# Mutations in a minibinder against a Bacillota thioesterase domain

The surface covered by the binder is mainly a stretch of β-sheet, bordered by charged loops, on a thioesterase domain-containing protein from Bacillota. The binder is a helical protein of 93 residues. All structures and effects on binding described here come from prediction, not from laboratory measurement.

Target sequence: MGGLMEKMKEDPFANYLGITIEDVEEGYAKVSMEVKEHLLNFHGSTNGGAIFSLADVAFACASNSHNQAAVGIAMTMYYMQASEIGDRLVAIAREETKPNRLGVYRIEVLNDKEELIALAEGMVYRKKDKLVP

Starting binder sequence: GEEESEEDEELSPEARLMMLRIRSAFRRIARRAKNEERKEVLERLIRMIENELAGEEDDEGDDEADDELDRLMDKFLAGADAAAVEAAEEEQQ

The two are predicted to dock like this:
Amino acid sequence: MGGLMEKMKEDPFANYLGITIEDVEEGYAKVSMEVKEHLLNFHGSTNGGAIFSLADVAFACASNSHNQAAVGIAMTMYYMQASEIGDRLVAIAREETKPNRLGVYRIEVLNDKEELIALAEGMVYRKKDKLVP
Amino acid sequence: GEEESEEDEELSPEARLMMLRIRSAFRRIARRAKNEERKEVLERLIRMIENELAGEEDDEGDDEADDELDRLMDKFLAGADAAAVEAAEEEQQ
């Protein structure tokens, strides 16, 4: 898990957004992001693309946690409520299927009050290659 | 707390619905695909989804088919090659 975790932290886009990987276990990931001013939309709420990106990072970490290269092939997000500047958002991804060539994940994005900000569902295709040797 | 059992290996209602939605989307994309290899990737993914929905196992021990699918996925879904594919399509005009 150590080398795998280091590889996952090499995500320039996640780093640009300020996303922190909190925990990764087989089929599970928890990541977080503080909503800062540059992440807002023109309404003054958290940009939906930033929320999607947070969920996508959790999805990528959870799906690659088995050290099989996993490529996202579908992702759907439902936005449940707005979030505001200063919120700390947490995305939690959980594997919903057995490890196989296709993997299905459920991702919940929560605020500090544990309210559901967004729900995402994703599918990956797993290749034979390992992510790290 | 709830225990996971061997029966948790079956698709949850939520996972089943997601697979159905994705299969429908892949079918729509495949009908409009002009690149034959991209169409083939989509059709194989659809078949894999259908097998999962039916509770059937994957194609028996077919390493050559798996290697070919990995190659096609690298070509079409690896982030590094997406721009190259679009550029090649524009040059055909």
């Amino acid at each position: 898990m150590g080398g795998l975790m280091e590889k996952m932290k090499e995500d320039p886009f996640a780093n640009y957004l300020g996303i922190t990987i909190e925990d990764v276990e087989e089929g599970y990931a928890k990541v977080s992001m503080e909503v800062k001013e540059h992440l807002l939309n023109f309404h003054g709420s958290t940009n939906g693309g930033a929320i999607f990106s947070l969920a996508d990072v959790a999805f990528a970490c959870a799906s690659n946690s088995h050290n099989q290269a996993a490529v996202g092939i579908a992702m759907t997000m439902y936005y449940m409520q707005a979030s505001e500047i200063g919120d700390r958002l947490v995305a939690i991804a959980r594997e919903e299927t057995k490890p196989n060539r296709l993997g299905v994940y459920r991702i919940e994005v929560l605020n500090d009050k544990e309210e559901l900000i967004a729900l995402a569902e994703g599918m990956v295709y797993r290749k034979k290659d390992k992510l790290v040797p | 707390g709830e225990e996971e059992s061997e029966e948790d290996e079956e698709l949850s209602p939520e996972a089943r619905l997601m697979m159905l939605r994705i299969r429908s989307a892949f079918r729509r994309i495949a009908r409009r695909a002009k690149n034959e290899e991209r169409k083939e990737v989509l059709e194989r993914l659809i078949r894999m989804i259908e097998n999962e929905l039916a509770g059937e196992e994957d194609d028996e021990g077919d390493d050559e088919a798996d290697d070919e699918l990995d190659r096609l996925m690298d070509k079409f879904l690896a982030g590094a090659d997406a721009a190259a594919v679009e550029a090649a399509e524009e040059e055909q005009q």

Each step introduces several binder mutations into the parent, the best design up to that point, and is judged against it.

## Step 1: D8K/M73V/L77F

D8K/M73V/L77F is computed to be favorable and becomes the parent. In binder helix 4, V73 keeps methionine's contact with target Y125 and adds target V71, while F77 gives up V71 and stays on target I73. K8, in helix 1, only grazes target K98. The new hydrophobic pair may fit the sheet better, although no mutation is isolated.

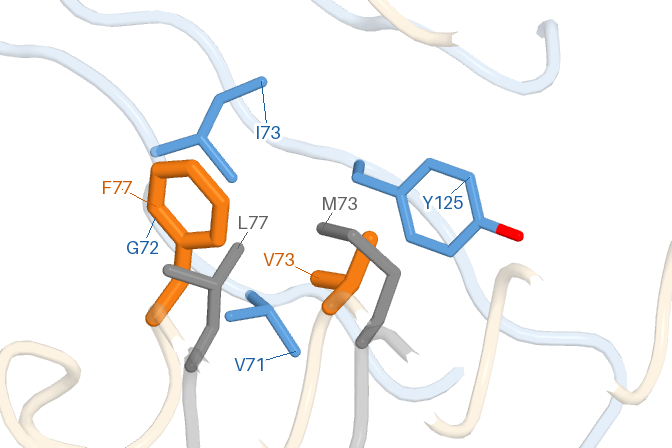
M73V and L77F beside target V71, I73 and Y125, with old side chains in gray, new ones in orange and target residues in blue. Dashes in these pictures mark polar contacts in a single prediction; the text goes by what most predictions agree on, which may be fewer bonds.

## Step 2: A15Y/E52D/F77L/A88T

A15Y/E52D/F77L/A88T ranks lower. Y15 in helix 2 reaches target T97 and V104, but binder M19 loses V104, perhaps through crowding. The shorter D52 in helix 3 drops the hydrogen bond to target N100. L77 still meets target I73, and T88 makes no lasting contact.

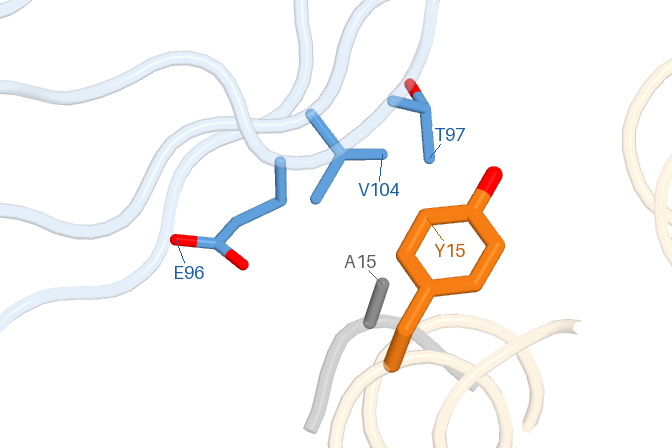
A15Y with target E96, T97 and V104.

## Step 3: L11Q/L45E/D70E/A80S

L11Q/L45E/D70E/A80S is computed to be strongly unfavorable, and the binder cannot be placed reliably. In the parent, D70 of helix 4 forms a salt bridge with target R101 and hydrogen bonds with target Y125 and the K128 backbone, while L45 of helix 3 rests on target I73. A longer acid at 70 or a buried charge at 45 could be responsible; the two loop positions had little contact.

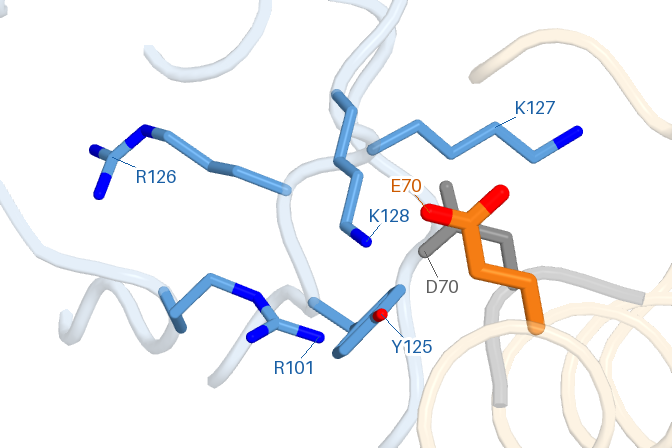
D70E with target R101, Y125, K127 and K128.

## Step 4: E6R/E7K/L69F/V73A

The E6R/E7K/L69F/V73A design ranks below the parent. A73 retains target Y125 but loses target V71, probably because it is too short. F69 in helix 4 meets Y125 much as leucine does. The charge reversals in helix 1 remove glancing contacts with target K98.

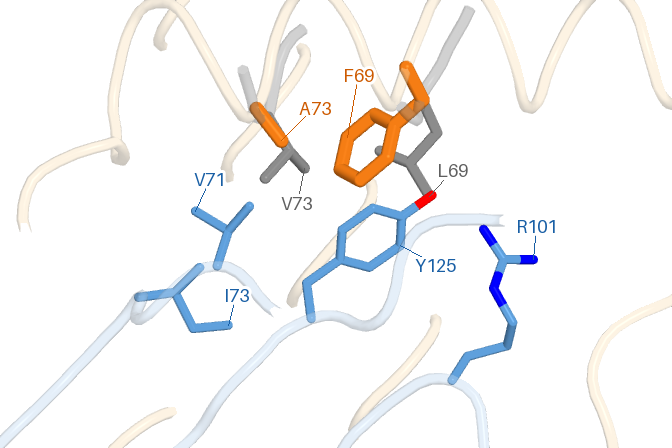
V73A and L69F with target V71, I73 and Y125.

## Step 5: E6Q/L45I/F77Y

E6Q/L45I/F77Y leaves the ranking essentially unchanged, and the parent is retained. Both I45 and Y77 stay against target I73, suggesting that these conservative replacements preserve the nonpolar cover. Q6 loses only a marginal contact with target K98.

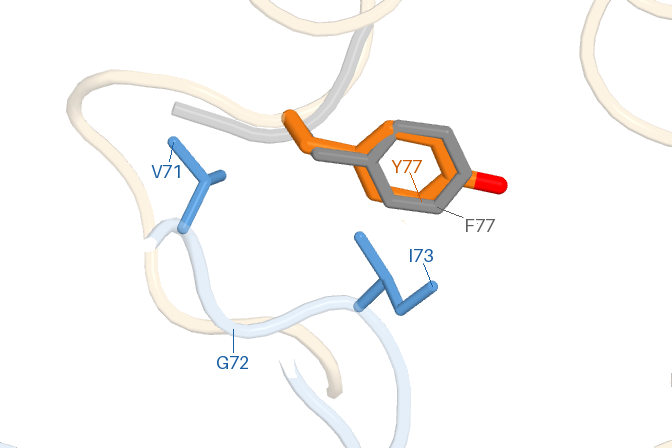
F77Y with target V71, G72 and I73.

## Step 6: I49T/D66L/A78S/A82S

I49T/D66L/A78S/A82S is computed to be roughly neutral and is not kept. T49 in helix 3 loosens the contact with target M123, and L66 in helix 4 gives up the salt bridge to target R101. The loop serines change little. Neither lost interaction appears essential, perhaps because binder I22 and D70 engage the same target residues.

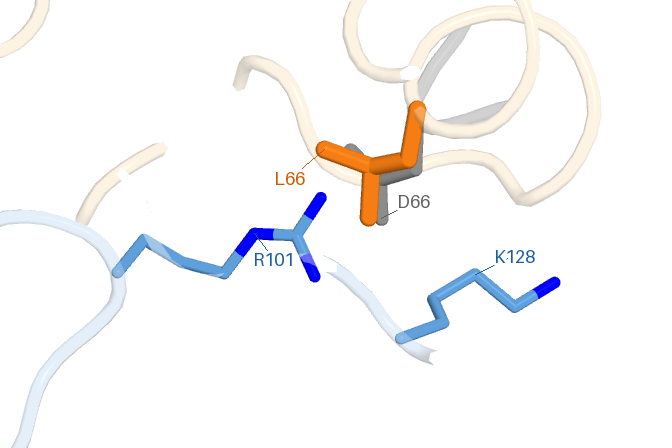
D66L with target R101 and K128.

## Step 7: E14Y/R21M/D63E/E90K

With E14Y/R21M/D63E/E90K, the design ranks level with the parent, which stays. In helix 2, M21 loses the salt bridge to target E121, but Y14 hydrogen bonds to that residue and lies against target E96 and R106. E63 in helix 4 pairs with target K128, and K90 stays clear of the interface. Gains and losses may cancel.

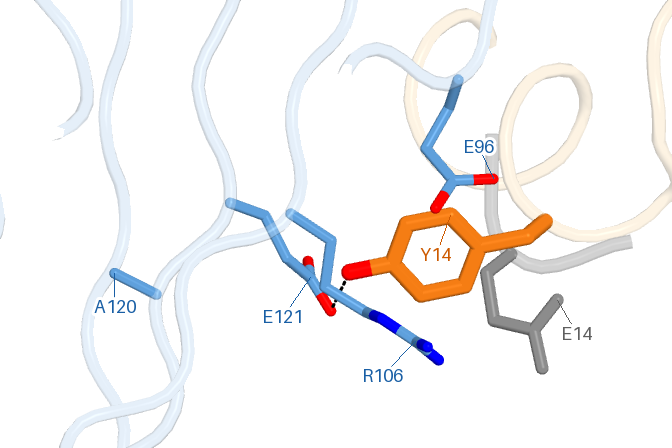
E14Y with target E96, R106 and E121.

## Step 8: E6K/M18R/L45W/E86Q

E6K/M18R/L45W/E86Q makes no clear difference to the ranking and is set aside. R18 in helix 2 trades nonpolar contact with target V104 and M123 for salt bridges to target E96 and E121, close to the like-charged R106. W45 spans target I73 and Y125. The binder shifts, moving its F77 from target I73 to V71. Q86 loses a salt bridge to target K7, and K6 is unengaged.

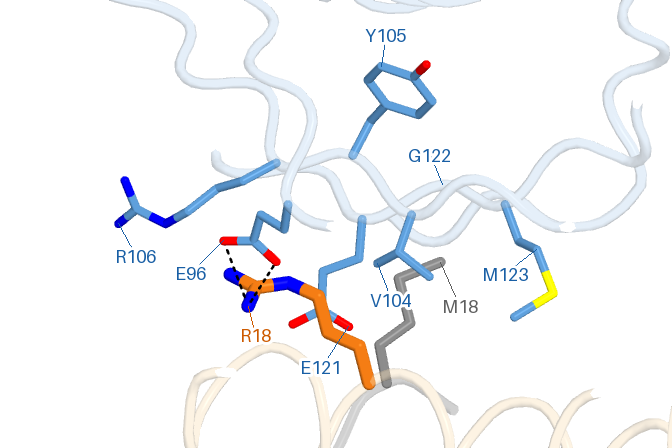
M18R with target E96, V104, R106, E121 and M123.

## Step 9: F26V/M48F/D67E/L69K

F26V/M48F/D67E/L69K ranks far lower and yields no dependable binding arrangement. All the replaced residues contact the target in the parent: F26 of helix 2 at I73, M48 of helix 3 at R101, L102 and Y125, D67 at K128, and L69 at Y125. Lost bulk, a rigid ring replacing flexible methionine, or a lysine near the basic loops could each contribute.

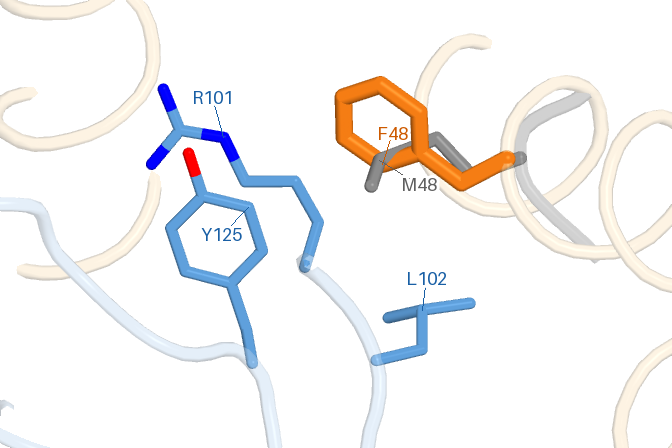
M48F with target R101, L102 and Y125.

## Step 10: F26E/L45Y/A83L

F26E/L45Y/A83L is computed to be highly unfavorable. E26 scarcely reaches target I73, and binder F77 loses that residue too. Y45 meets target I73 and Y125, binder M48 leaves target R101, and L83 is unengaged. Because the larger W45 is tolerated in step 8, the acid beside a hydrophobic patch is the likelier cause.

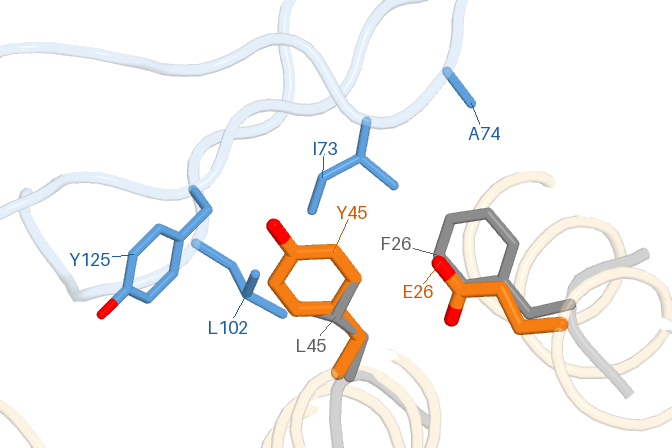
L45Y and F26E with target I73, A74 and Y125.

## Step 11: D63G/L69E/D74M/E90N

D63G/L69E/D74M/E90N lowers the ranking. M74 in helix 4 replaces the salt bridge to target K127 with nonpolar contacts to K127 and V71, and binder V73 loses target V71. E69 remains beside target Y125 but is less hydrophobic than leucine. G63 may loosen the helix, and N90 contacts nothing on the target.

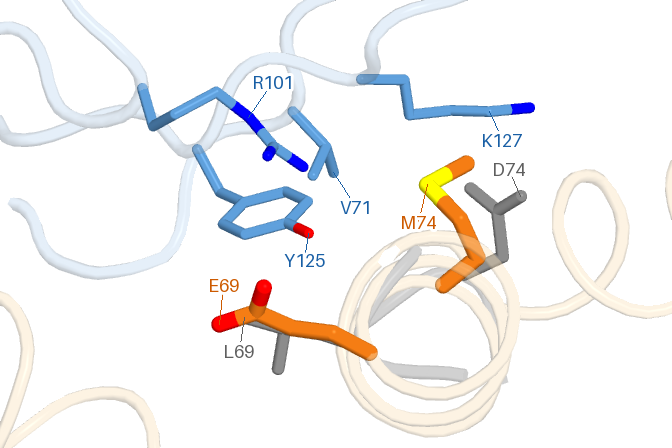
D74M and L69E with target V71, Y125 and K127.

## Step 12: E14K/E52M/D70I

For E14K/E52M/D70I, the computed effect is unfavorable. I70 still lies against target Y125 and K127 but cannot make aspartate's salt bridge or side-chain hydrogen bonds, and the bridge from binder D67 to target K128 also disappears. M52 exchanges its hydrogen bond to target N100 for contact with L102, and K14 approaches the like-charged target R106. Poorer polar complementarity plausibly explains the result.

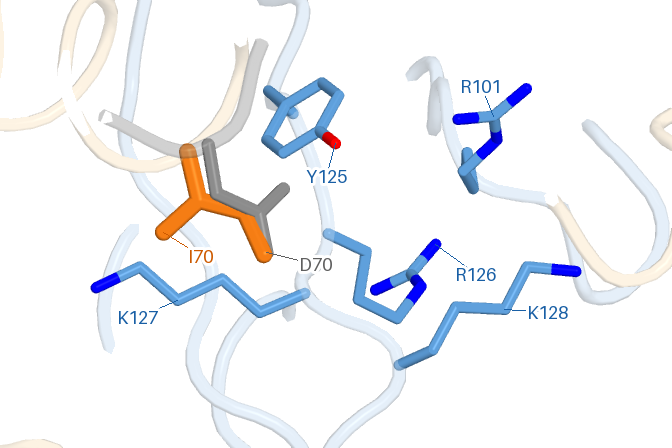
D70I with target R101, Y125, K127 and K128.

## Step 13: D66E/D74E/A84L/V85A

D66E/D74E/A84L/V85A ranks about the same, so the parent stands. E66 and E74 preserve the salt bridges to target R101 and K127, respectively, suggesting that either acid length fits here. Loop positions 84 and 85 remain out of steady contact.

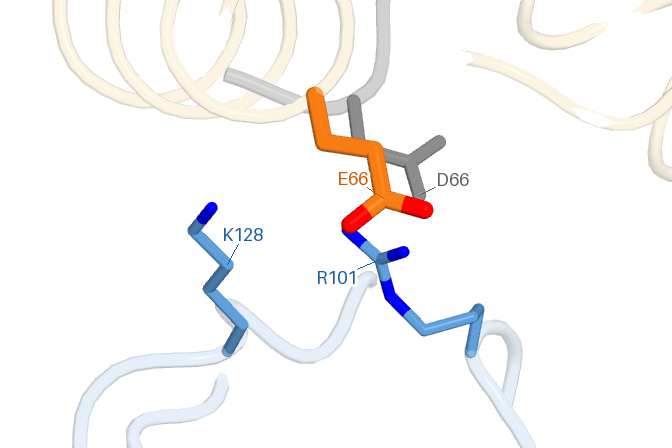
D66E with target R101 and K128.

## Step 14: I22L/F26V/L45I/A88N

I22L/F26V/L45I/A88N is computed to be unfavorable. In helix 2, L22 holds target M123 but loses target A74, and V26 no longer reaches target I73. I45 keeps its contact, as in step 5, and N88 has none. Thinner coverage of the sheet by helix 2 is the probable cost.

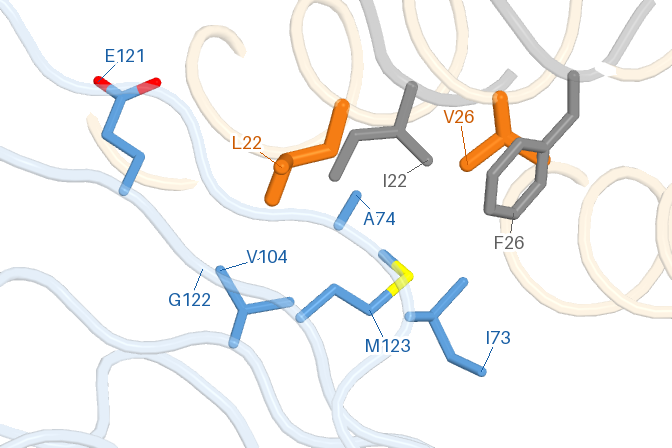
I22L and F26V with target I73, A74 and M123.

## Step 15: E7W/V73Y/F77M/D81V

The E7W/V73Y/F77M/D81V variant ranks much lower. Y73 keeps target V71 but loses target Y125, and M77 comes away from target I73. W7 and V81 forfeit only faint contacts. Tyrosine may be too bulky at 73, disturbing how helix 4 sits on the sheet.

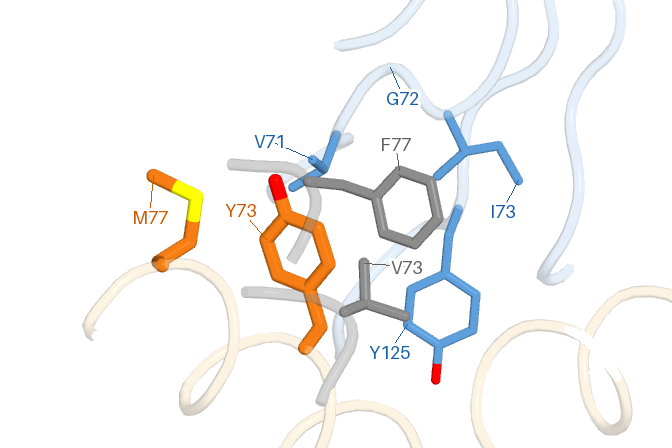
V73Y and F77M with target V71, I73 and Y125.

## Step 16: E9Y/M18V/D81G/Q92D

E9Y/M18V/D81G/Q92D ranks higher and is carried forward. Y9 gives helix 1 a contact with target K98. The smaller V18 retains target V104 and E121 while releasing G122 and M123, and binder L45 gains target Y125. G81 removes an acid near the target and only brushes target D56, while D92 is unengaged. The contacts do not single out a cause.

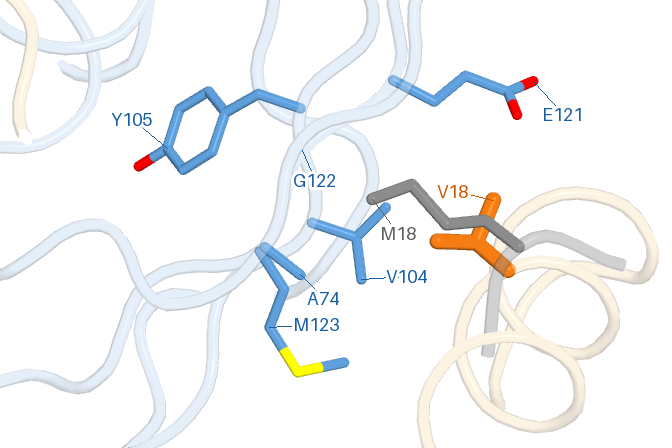
M18V with target V104, E121, G122 and M123.

## Step 17: F26L/F77Q/A80R/G81S

Relative to the new parent, F26L/F77Q/A80R/G81S is computed to be unfavorable. L26 loses target I73, and binder M19 loses target M123. Q77 touches target V71 and I73 but presents a polar amide to them. R80 and S81 make no stable contact. Removing both aromatic rings from I73 probably matters most.

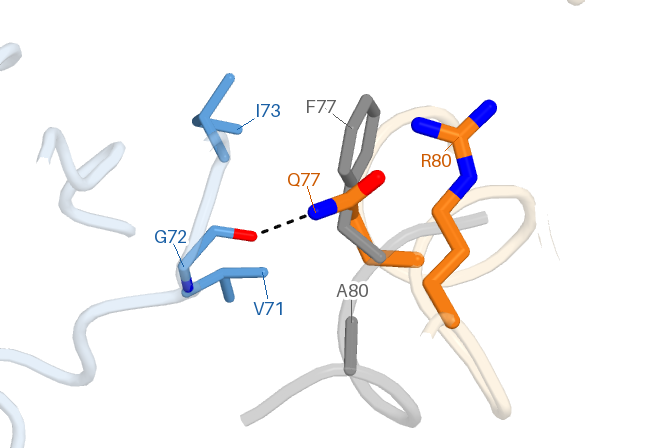
F77Q and A80R with target V71, G72 and I73.

## Step 18: L11F/F26Y/F77Y

L11F/F26Y/F77Y ranks lower. Y26 exchanges nonpolar contact with target I73 for a hydrogen bond to its backbone, while Y77 stays against I73 and loop residue F11 settles on target T97. Since Y77 is tolerated in step 5, the hydroxyl at 26 is a plausible cause, though F11 cannot be excluded.

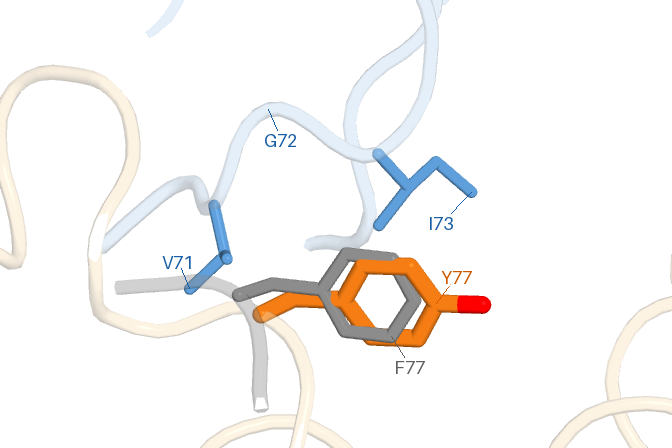
F77Y with target V71, G72 and I73.

## Step 19: E7A/M19F/E52R/E57P

E7A/M19F/E52R/E57P is computed to be favorable and is kept. F19 in helix 2 adds target L102 to methionine's contacts with V104 and M123. R52 replaces the hydrogen bond to target N100 with one to the L102 backbone, while lying along N100. A7 and P57 barely engage, but binder Y9 and D58 now reach N100, and D58 also hydrogen bonds to the L102 backbone. Proline may help organize the binder loop, although its share cannot be separated.

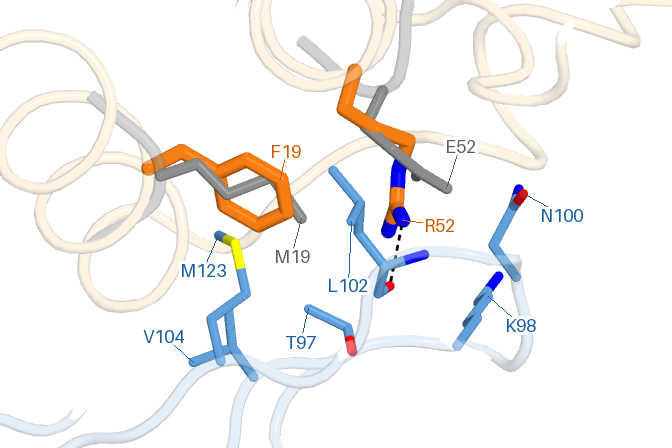
M19F and E52R with target N100, L102, V104 and M123.

## The final design

The best design combines the mutations of steps 1, 16 and 19. It ranks far above the starting binder, and its interface is predicted with confidence.

Final binder sequence: GEEESEAKYELSPEARLVFLRIRSAFRRIARRAKNEERKEVLERLIRMIENRLAGEPDDEGDDEADDELDRLVDKFFAGAGAAAVEAAEEEDQ

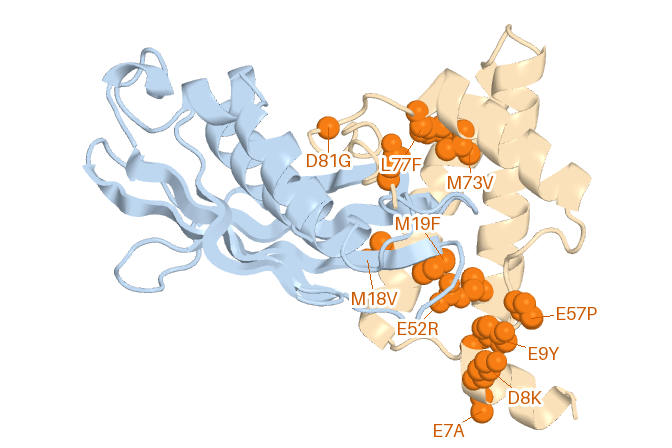
The final complex, with the target in pale blue, the binder in pale orange and side chains that differ from the start as orange spheres.

## What the predictions favor on this target

The predictions favor hydrophobic cover over the target's sheet. Binder V18, F19 and I22 together cover target V104, M123 and A74, while binder F26, L45 and F77 surround target I73. Binder M48, L69 and V73 meet target Y125. Position 26 appears the most demanding, since every design that replaces its phenylalanine ranks lower. Valine at 73 seems preferable to alanine or tyrosine, whereas 45 can accept isoleucine or tryptophan and 77 can accept tyrosine.

The target's basic edge, formed by R101, K127 and K128, is best matched by acids on binder helix 4. Aspartate is favored at 70, either acid serves at 74, and the charge at 66 appears dispensable. Binder R52 and D58 add hydrogen bonds to the target backbone around L102, and binder R21 pairs with target E121.

The predictions argue against charges at binder positions 26, 45 and 69, loss of bulk at 26, a large ring at 73 and replacement of D70. These preferences are inferred from grouped mutations and remain to be tested experimentally.